The target was a bacterial DUF1830 domain-containing protein.

Target sequence: MSLGCCSYRNDDDRMVILRCFGSDGFYLERVIFPFEVLNFVAPPEAEVEIWSHSIGSPELVATHPIRELVAPEPAELVNSN

Starting antibody Fv, with heavy (HC) and light (LC) chains each numbered sequentially: VH: QVQLQESGPGLVKPSETLSLTCTVSGFSVKDASLHWVRQAPGKGLEWLGVIRYGEPATYNTPFTSRLTISVDTSKNQFSLKLSSVTAADTAVYYCARRSNFVILHWGQGTLVTVSS VL: EIVLTQSPDFQSVTPKEKVTITCRASQSVSNQLHWYQQKPDQSPKLLIKHVSTLLSGIPSRFSGSGSGTDFTLTINSLEAEDAATYYCQQKRPSYYTFGQGTKLEIK

Co-folded model of the target and the binder:
């Protein structure tokens, strides 16, 4: 399982649930508070779902292939020699 | 009650900078996704960009070199500056707020005419 | 870039008739497809979010459907106040696009 660095920003004034599905049983579920960023790792072929948090029936509010959420790995910049 | 109101000069000369302010009430600009959208006379809606306080704005690609969106938390306002304007920038300019996963609240719009 | 193409651009319609407006996306969008109404000299008003969810206060004669690249706004019994321009709109991921608009006029 090859994992890459990813980032998702909740651009809304409501809490959301991120669900990420990948091959070989990869699964991630995280709550993201309003306007917060989630940094995570996922396989390159994964799909992300964004769900509303509501009383009763949660609602799917977005999907993203993981390629739309790729972010640079922050620790790599300090070790060039 | 959420309200947004655009203000600024209605007439701007070519090559100058168009400057607009959106004054809001019923929410804080610190806690919002804040948008500008324009509409040329007789034409459709054109999204210009979005800003969230504390982060760089995102702009529609044709405007990245001319457009600045900024937030003034002390006045609970956000603003638009569009440099080097031409007659093609004549439009009604709307400010708007994203809420509940959509652009939901809109100002009334202000017409800006670019003319000599 | 995702382009939204509406059809028709303009339609002259008779009250009480059913009206259908289509929106086609150049790439698949998920349920991030919304419909706005704009009456002359007014700001846009959100009618339907996420393809089919009617906003509070919007008459039930409005409905939305579709998936993937093809979406439809339906007005089941047109009223005179429905004369307006209608826009579809999508978001992916931080970039927003409107369709070119469909203007409805009353015969």
């Amino acid at each position: 399982m090859s994992l890459g660095c990813c980032s998702y920003r909740n651009d809304d004034d409501r809490m959301v649930i991120l669900r990420c599905f990948g091959s070989d049983g990869f699964y991630l579920e995280r709550v993201i508070f309003p306007f917060e960023v989630l940094n995570f790792v996922a396989p390159p072929e994964a799909e992300v779902e964004i769900w509303s948090h509501s009383i009763g029936s949660p609602e799917l509010v977005a999907t993203h292939p993981i390629r739309e959420l790729v972010a640079p790995e922050p620790a790599e910049l300090v070790n060039s020699n | 009650q959420v309200q947004l109101q655009e203000s600024g000069p209605g007439l701007v000369k070519p090559s100058e900078t168009l400057s607009l302010t959106c004054t809001v009430s019923g929410f804080s600009v610190k806690d919002a996704s804040l948008h500008w959208v324009r509409q040329a006379p007789g034409k459709g809606l054109e999204w210009l960009g979005v800003i969230r306080y504390g982060e760089p704005a995102t702009y529609n690609t044709p405007f990245t070199s001319r457009l600045t969106i900024s937030v003034d938390t002390s006045k609970n306002q956000f603003s638009l500056k569009l440099s080097s304007v031409t007659a093609a920038d004549t439009a009604v300019y709307y400010c708007a707020r994203r809420s509940n996963f959509v652009i939901l609240h809109w100002g009334q719009g202000t017409l800006v005419t670019v003319s000599s | 870039e995702i382009v939204l193409t509406q059809s028709p651009d303009f339609q002259s319609v008779t009250p009480k008739e059913k009206v259908t407006i289509t929106c086609r996306a150049s790439q698949s969008v998920s349920n991030q497809l919304h419909w706005y109404q704009q009456k002359p000299d007014q700001s846009p008003k959100l009618l339907i979010k996420h393809v089919s969810t009617l906003l509070s206060g919007i008459p039930s004669r409005f409905s939305g459907s579709g998936s993937g690249t093809d979406f439809t706004l339906t007005i089941n019994s047109l009223e005179a106040e429905d004369a307006a321009t209608y826009y579809c709109q999508q978001k992916r991921p931080s970039y927003y696009t409107f369709g070119q608009g469909t203007k409805l006029e009353i015969k």

All structures and changes in binding described here came from computation, not from measurement.

The first design combined HC alanine 32 to leucine with LC serine 30 to phenylalanine, and the pair was predicted to be damaging. In the starting Fv, HC Ala32 in CDR-H1 had only grazed target Phe35, while LC Ser30 in CDR-L1 had rested against target Thr63. With both side chains enlarged, the antibody could not be placed reliably on the target. Crowding was a possible cause, but neither mutation could be blamed individually. The starting Fv remained the template, the best design so far and the basis for the next mutation.

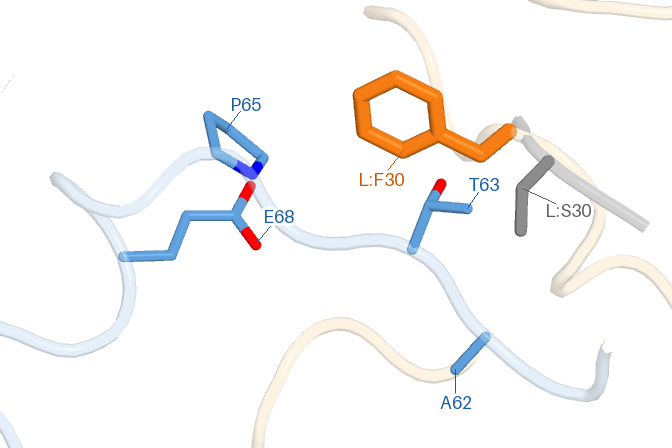
LC serine 30 to phenylalanine is shown near target Ala62, Thr63, Pro65 and Glu68, with the old side chain gray, the new one orange and target residues blue. Throughout, dashed lines are the polar contacts of just the one model drawn; the description keeps to bonds found in a majority of the models.

With LC asparagine 31 to isoleucine, in CDR-L1, the modelled interface improved. The asparagine had hydrogen-bonded to the backbone of target Leu60 and leaned on Val61. Isoleucine gave up that bond and lay along target Leu60, Val61 and Ala62, a nonpolar stretch that probably suited a branched hydrocarbon better than an amide. Next door, LC Ser30 exchanged its packing against target Thr63 for a hydrogen bond. This design became the template.

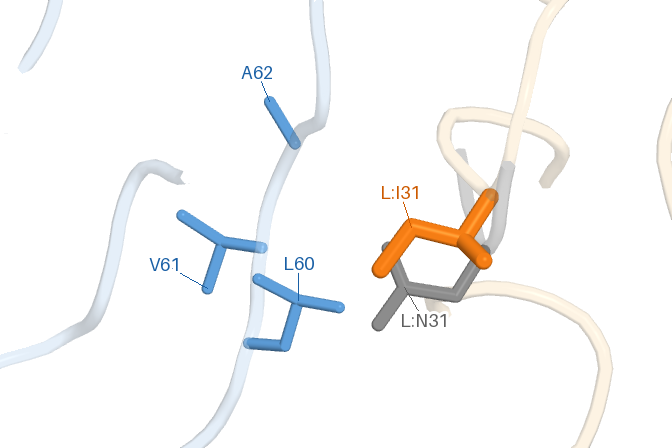
LC asparagine 31 to isoleucine is shown beside target Leu60, Val61 and Ala62.

HC arginine 98 to leucine, in CDR-H3, was computed to be unfavorable. Arginine had formed a salt bridge with target Asp12 and a hydrogen bond to the backbone of Asp11. Leucine merely sat against Asp12, and HC Phe101 also lost its contact with target Arg14. A hydrocarbon was presumably a poor substitute for a charged hydrogen-bond donor beside this acidic loop, and the template kept its arginine.

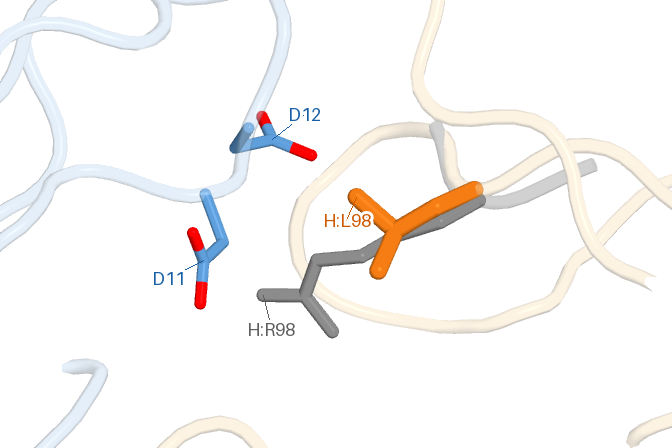
HC arginine 98 to leucine is shown with target Asp11 and Asp12.

A design carrying HC serine 99 to threonine and HC asparagine 100 to arginine, both in CDR-H3, was more likely to bind, by the model. Threonine preserved the serine's hydrogen bond to target Asp13. Arginine kept the backbone hydrogen bond to target Asp12 but lost the asparagine's bonds to Asp13 and Arg14, and instead lay against Arg14 despite their shared positive charge. These contacts did not readily explain the gain, and neither mutation was tested alone. Both were carried forward.

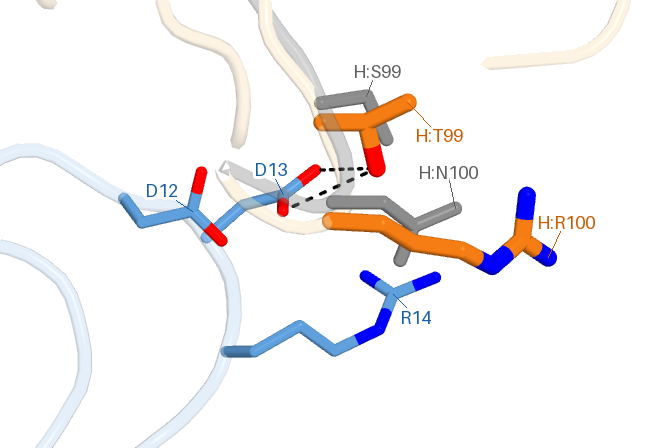
HC serine 99 to threonine and asparagine 100 to arginine are shown with target Asp12, Asp13 and Arg14.

HC phenylalanine 101 to leucine was predicted to be severely damaging. This CDR-H3 phenylalanine had nestled among target Asp12, Arg14, Val16, Ser52 and Val61, while its backbone hydrogen-bonded to Asp12. The leucine design yielded no dependable structure of the complex. Leucine is also hydrophobic, so the result suggested that the size or flat shape of the ring mattered. The mutation was dropped.

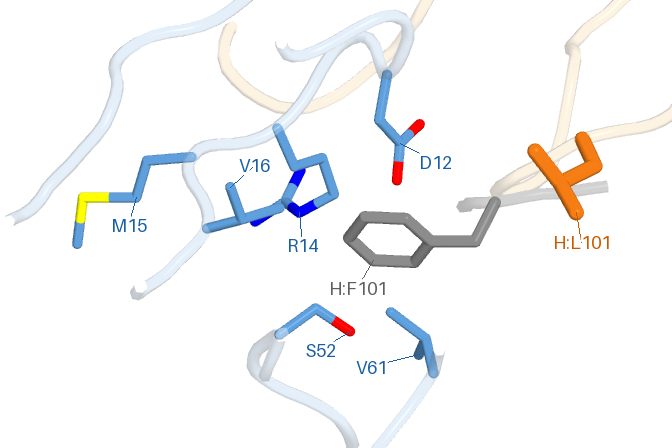
HC phenylalanine 101 to leucine is shown among target Asp12, Arg14, Met15, Val16, Ser52 and Val61.

LC serine 30 to arginine was computed to be favorable. Serine had offered only a hydrogen bond to target Thr63. Arginine retained it, stretched along target Thr63, His64 and Pro65, and formed a salt bridge with Glu47. Its length and charged tip apparently reached a partner that serine could not. Around target Asp11, HC Arg98 traded its hydrogen bond to the backbone for a salt bridge, and LC Lys91 lost a packing contact. This design took over as the template.

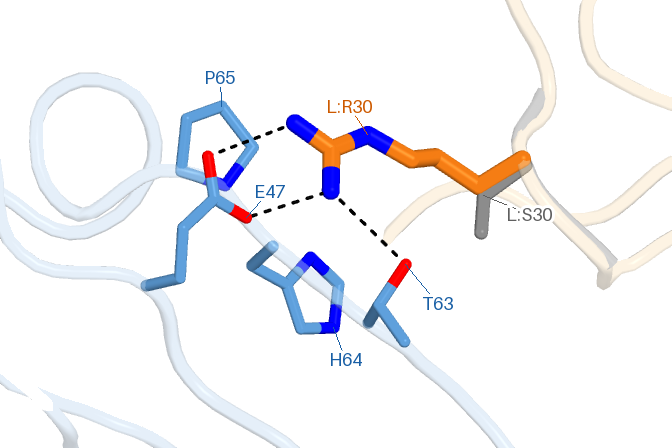
LC serine 30 to arginine is shown with target Glu47, Thr63, His64 and Pro65.

The design with HC phenylalanine 101 to lysine was expected to be a much weaker binder. It lacked the ring that had linked the target's Asp12 loop with Val16, Ser52 and Val61, and its position on the target was uncertain. Placing a flexible, charged side chain beside the valines was probably costly, even with an aspartate nearby. The template was unchanged.

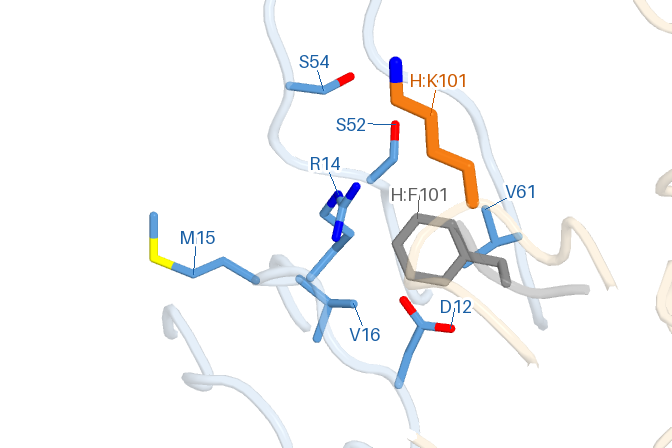
HC phenylalanine 101 to lysine is overlaid on the template's pose near target Asp12, Arg14, Val16, Ser52 and Val61.

On mutation of HC phenylalanine 101 to glycine, the modelled interface deteriorated sharply. The backbone hydrogen bond to target Asp12 survived, but all of the ring's packing disappeared, which pointed to the side chain as the main contribution of this position. HC Arg98 also lost its salt bridge with target Asp12. Hydrogen bonds gained from HC Arg98 and LC Gln32 to the target backbone, at Asp11 and Val61 respectively, did not compensate. Phenylalanine was retained.

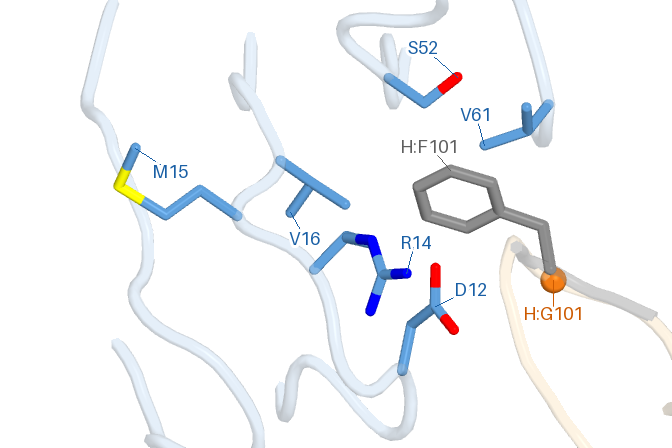
HC phenylalanine 101 to glycine is shown with target Asp12, Arg14, Met15, Val16, Ser52 and Val61.

LC arginine 30 to histidine, together with LC tyrosine 96 to arginine, left the antibody far less likely to bind, by the model. In the template, LC Arg30 had paired with target Glu47 and run along Thr63 to Pro65, whereas LC Tyr96 in CDR-L3 had just brushed target Asp11. No reliable complex emerged for the new design. The shorter, mostly neutral histidine was unlikely to keep the salt bridge, but the effects of the two mutations could not be separated. Neither was kept.

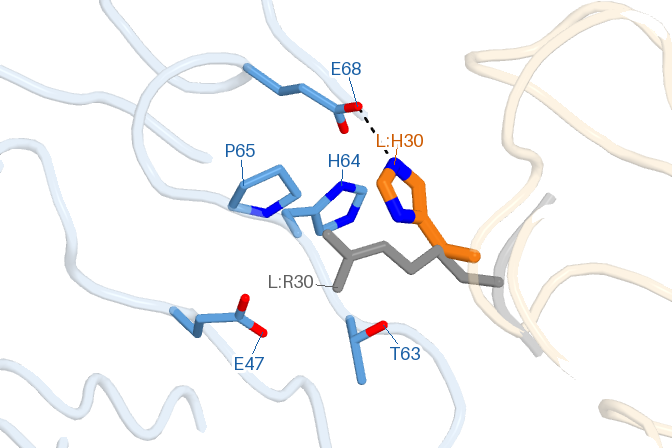
LC arginine 30 to histidine is shown near target Glu47, Thr63, His64, Pro65 and Glu68.

LC histidine 50 to tyrosine, in CDR-L2, was computed to be highly unfavorable. Histidine had both rested on target Val61 and hydrogen-bonded to its backbone. The contacts of the tyrosine could not be established, but its longer side chain may have been unable to fit so close to the target strand or to reproduce that bond. Histidine stayed in the template.

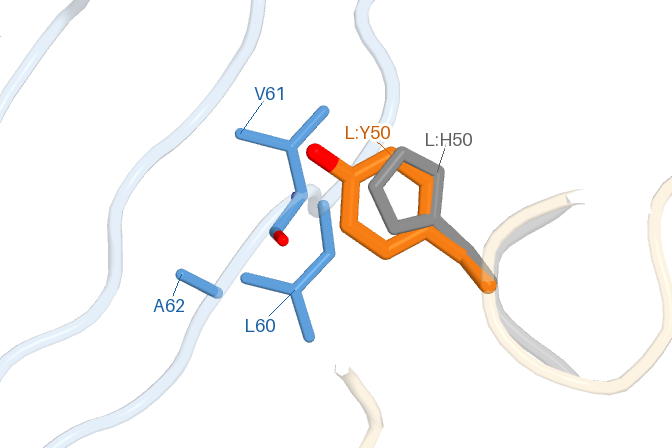
LC histidine 50 to tyrosine is overlaid on the template's pose beside target Leu60, Val61 and Ala62.

LC isoleucine 31 to asparagine, which restored the starting residue, was predicted to be very damaging. Isoleucine had covered target Leu60, Val61 and Ala62, and without it the model found no trustworthy binding arrangement. This agreed with a preference for a nonpolar side chain here, although the contacts did not explain why the loss was so large when the starting Fv had accommodated asparagine. The reversion was discarded.

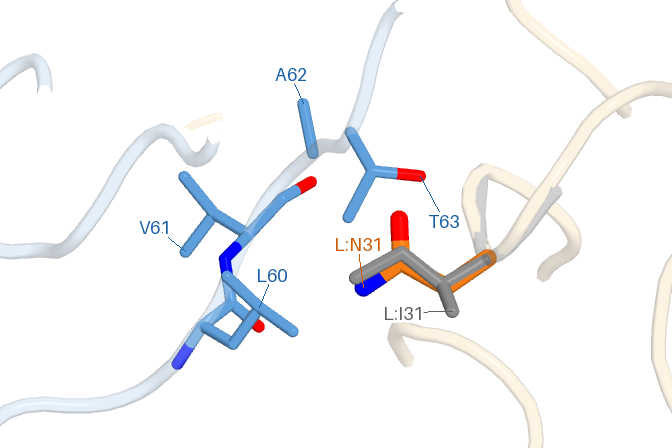
LC isoleucine 31 to asparagine is overlaid on the template's pose with target Leu60, Val61, Ala62 and Thr63.

HC phenylalanine 101 to leucine was repeated, now on the template containing LC Arg30, and the design was expected to be a far weaker binder. As before, removing the ring from its place against target Val16, Ser52 and Val61 left the complex poorly defined. The added CDR-L1 contacts seemingly could not make up for it, and the template stood.

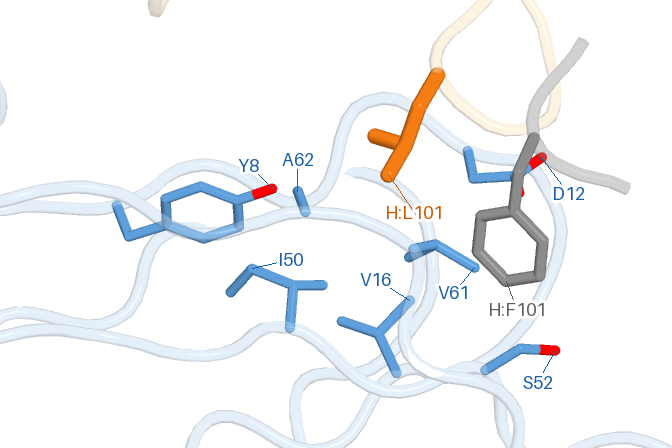
HC phenylalanine 101 to leucine is shown near target Tyr8, Asp12, Val16, Ile50, Ser52 and Val61.

HC aspartate 31 to phenylalanine and HC arginine 100 to lysine were together predicted to be tolerated, with little change either way. At position 31 in CDR-H1, both old and new side chains made only glancing contact with target Asp13 and Phe35. Lysine behaved like arginine, keeping the backbone hydrogen bond to target Asp12 and lying against the like-charged Arg14. The similar contacts fitted the neutral result, and neither mutation was adopted.

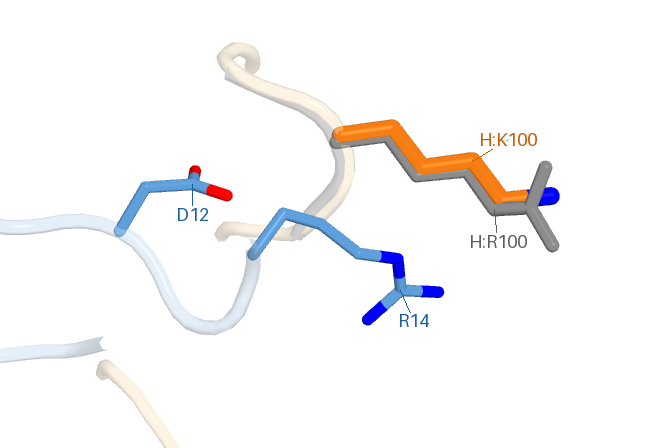
HC arginine 100 to lysine is shown with target Asp12 and Arg14.

With LC arginine 92 to proline, in CDR-L3, the modelled interface deteriorated greatly. Arginine had formed a salt bridge with Glu68 in a target helix, and the proline design could not be positioned with any certainty. Proline removes the charge and also constrains the backbone, so either the missing salt bridge or a distorted loop could have been responsible. The template kept arginine.

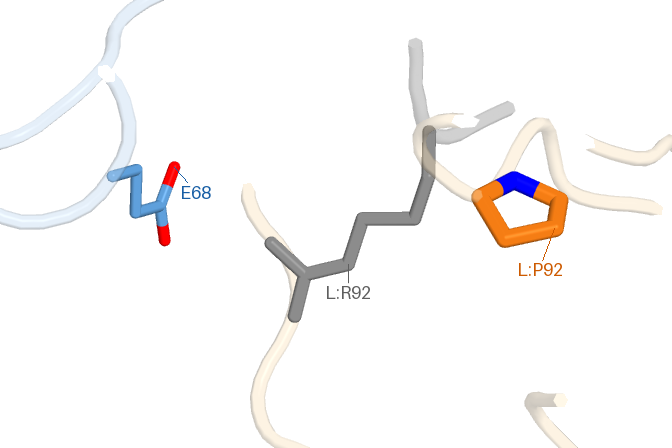
LC arginine 92 to proline is shown with target Glu68.

LC proline 93 to tyrosine was computed to be strongly unfavorable. Proline had scarcely reached target Asp11, whereas tyrosine lay against target Glu68 and hydrogen-bonded to it. Elsewhere, HC Phe101 lost its packing against target Arg14. The contacts alone did not account for so large a decline; proline may have mattered by holding CDR-L3 in shape. The mutation was not carried forward.

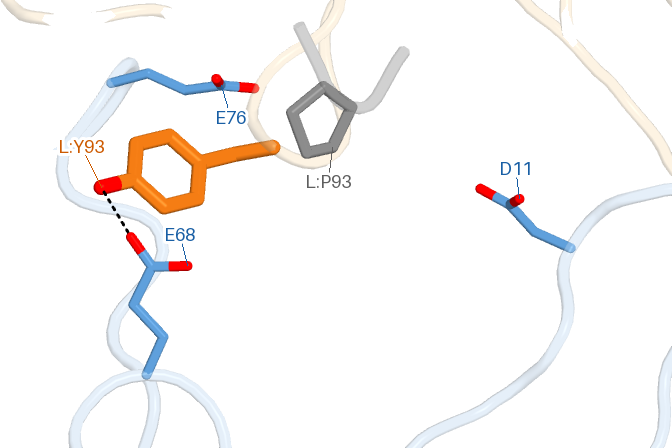
LC proline 93 to tyrosine is shown with target Asp11, Glu68 and Glu76.

The best design overall combined LC asparagine 31 to isoleucine, HC serine 99 to threonine, HC asparagine 100 to arginine and LC serine 30 to arginine. It was expected to be a much stronger binder than the starting Fv, and its interface was modelled with confidence.

Final sequence: VH: QVQLQESGPGLVKPSETLSLTCTVSGFSVKDASLHWVRQAPGKGLEWLGVIRYGEPATYNTPFTSRLTISVDTSKNQFSLKLSSVTAADTAVYYCARRTRFVILHWGQGTLVTVSS VL: EIVLTQSPDFQSVTPKEKVTITCRASQSVRIQLHWYQQKPDQSPKLLIKHVSTLLSGIPSRFSGSGSGTDFTLTINSLEAEDAATYYCQQKRPSYYTFGQGTKLEIK

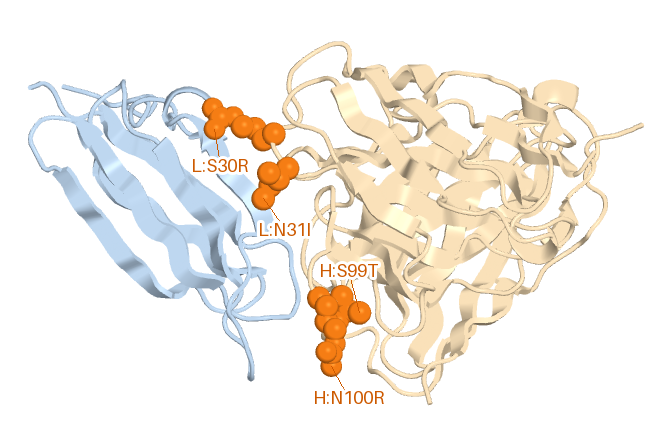
The whole final complex is shown with the target pale blue, the antibody pale orange and the side chains that differ from the start as orange spheres.

Against this target, the predictions favored a closely fitted nonpolar center surrounded by charge pairs. At the center, they called for phenylalanine at HC 101 against target Val16, Ser52 and Val61, a branched hydrophobic residue at LC 31 along target Leu60 to Ala62, and histidine at LC 50 on target Val61. The target's acidic loop, Asp11 to Asp13, was met by positive charges at HC Arg97, HC Arg98 and LC Lys91, and by a small hydroxyl side chain at HC 99. Further salt bridges joined LC Arg30 to target Glu47, LC Arg92 to Glu68, LC Lys49 to Glu59 and HC Glu55 to Arg9, although the last two were never probed by mutation. HC 31 and HC 100 appeared more permissive, on the evidence of one paired change.

The predictions argued against replacing the HC Phe101 ring with a smaller or charged residue, removing arginines that faced target carboxylates, returning LC 31 to a polar amide, or enlarging LC 50 to tyrosine. They also favored leaving LC Pro93 in place, even over a side chain that made more contact with the target.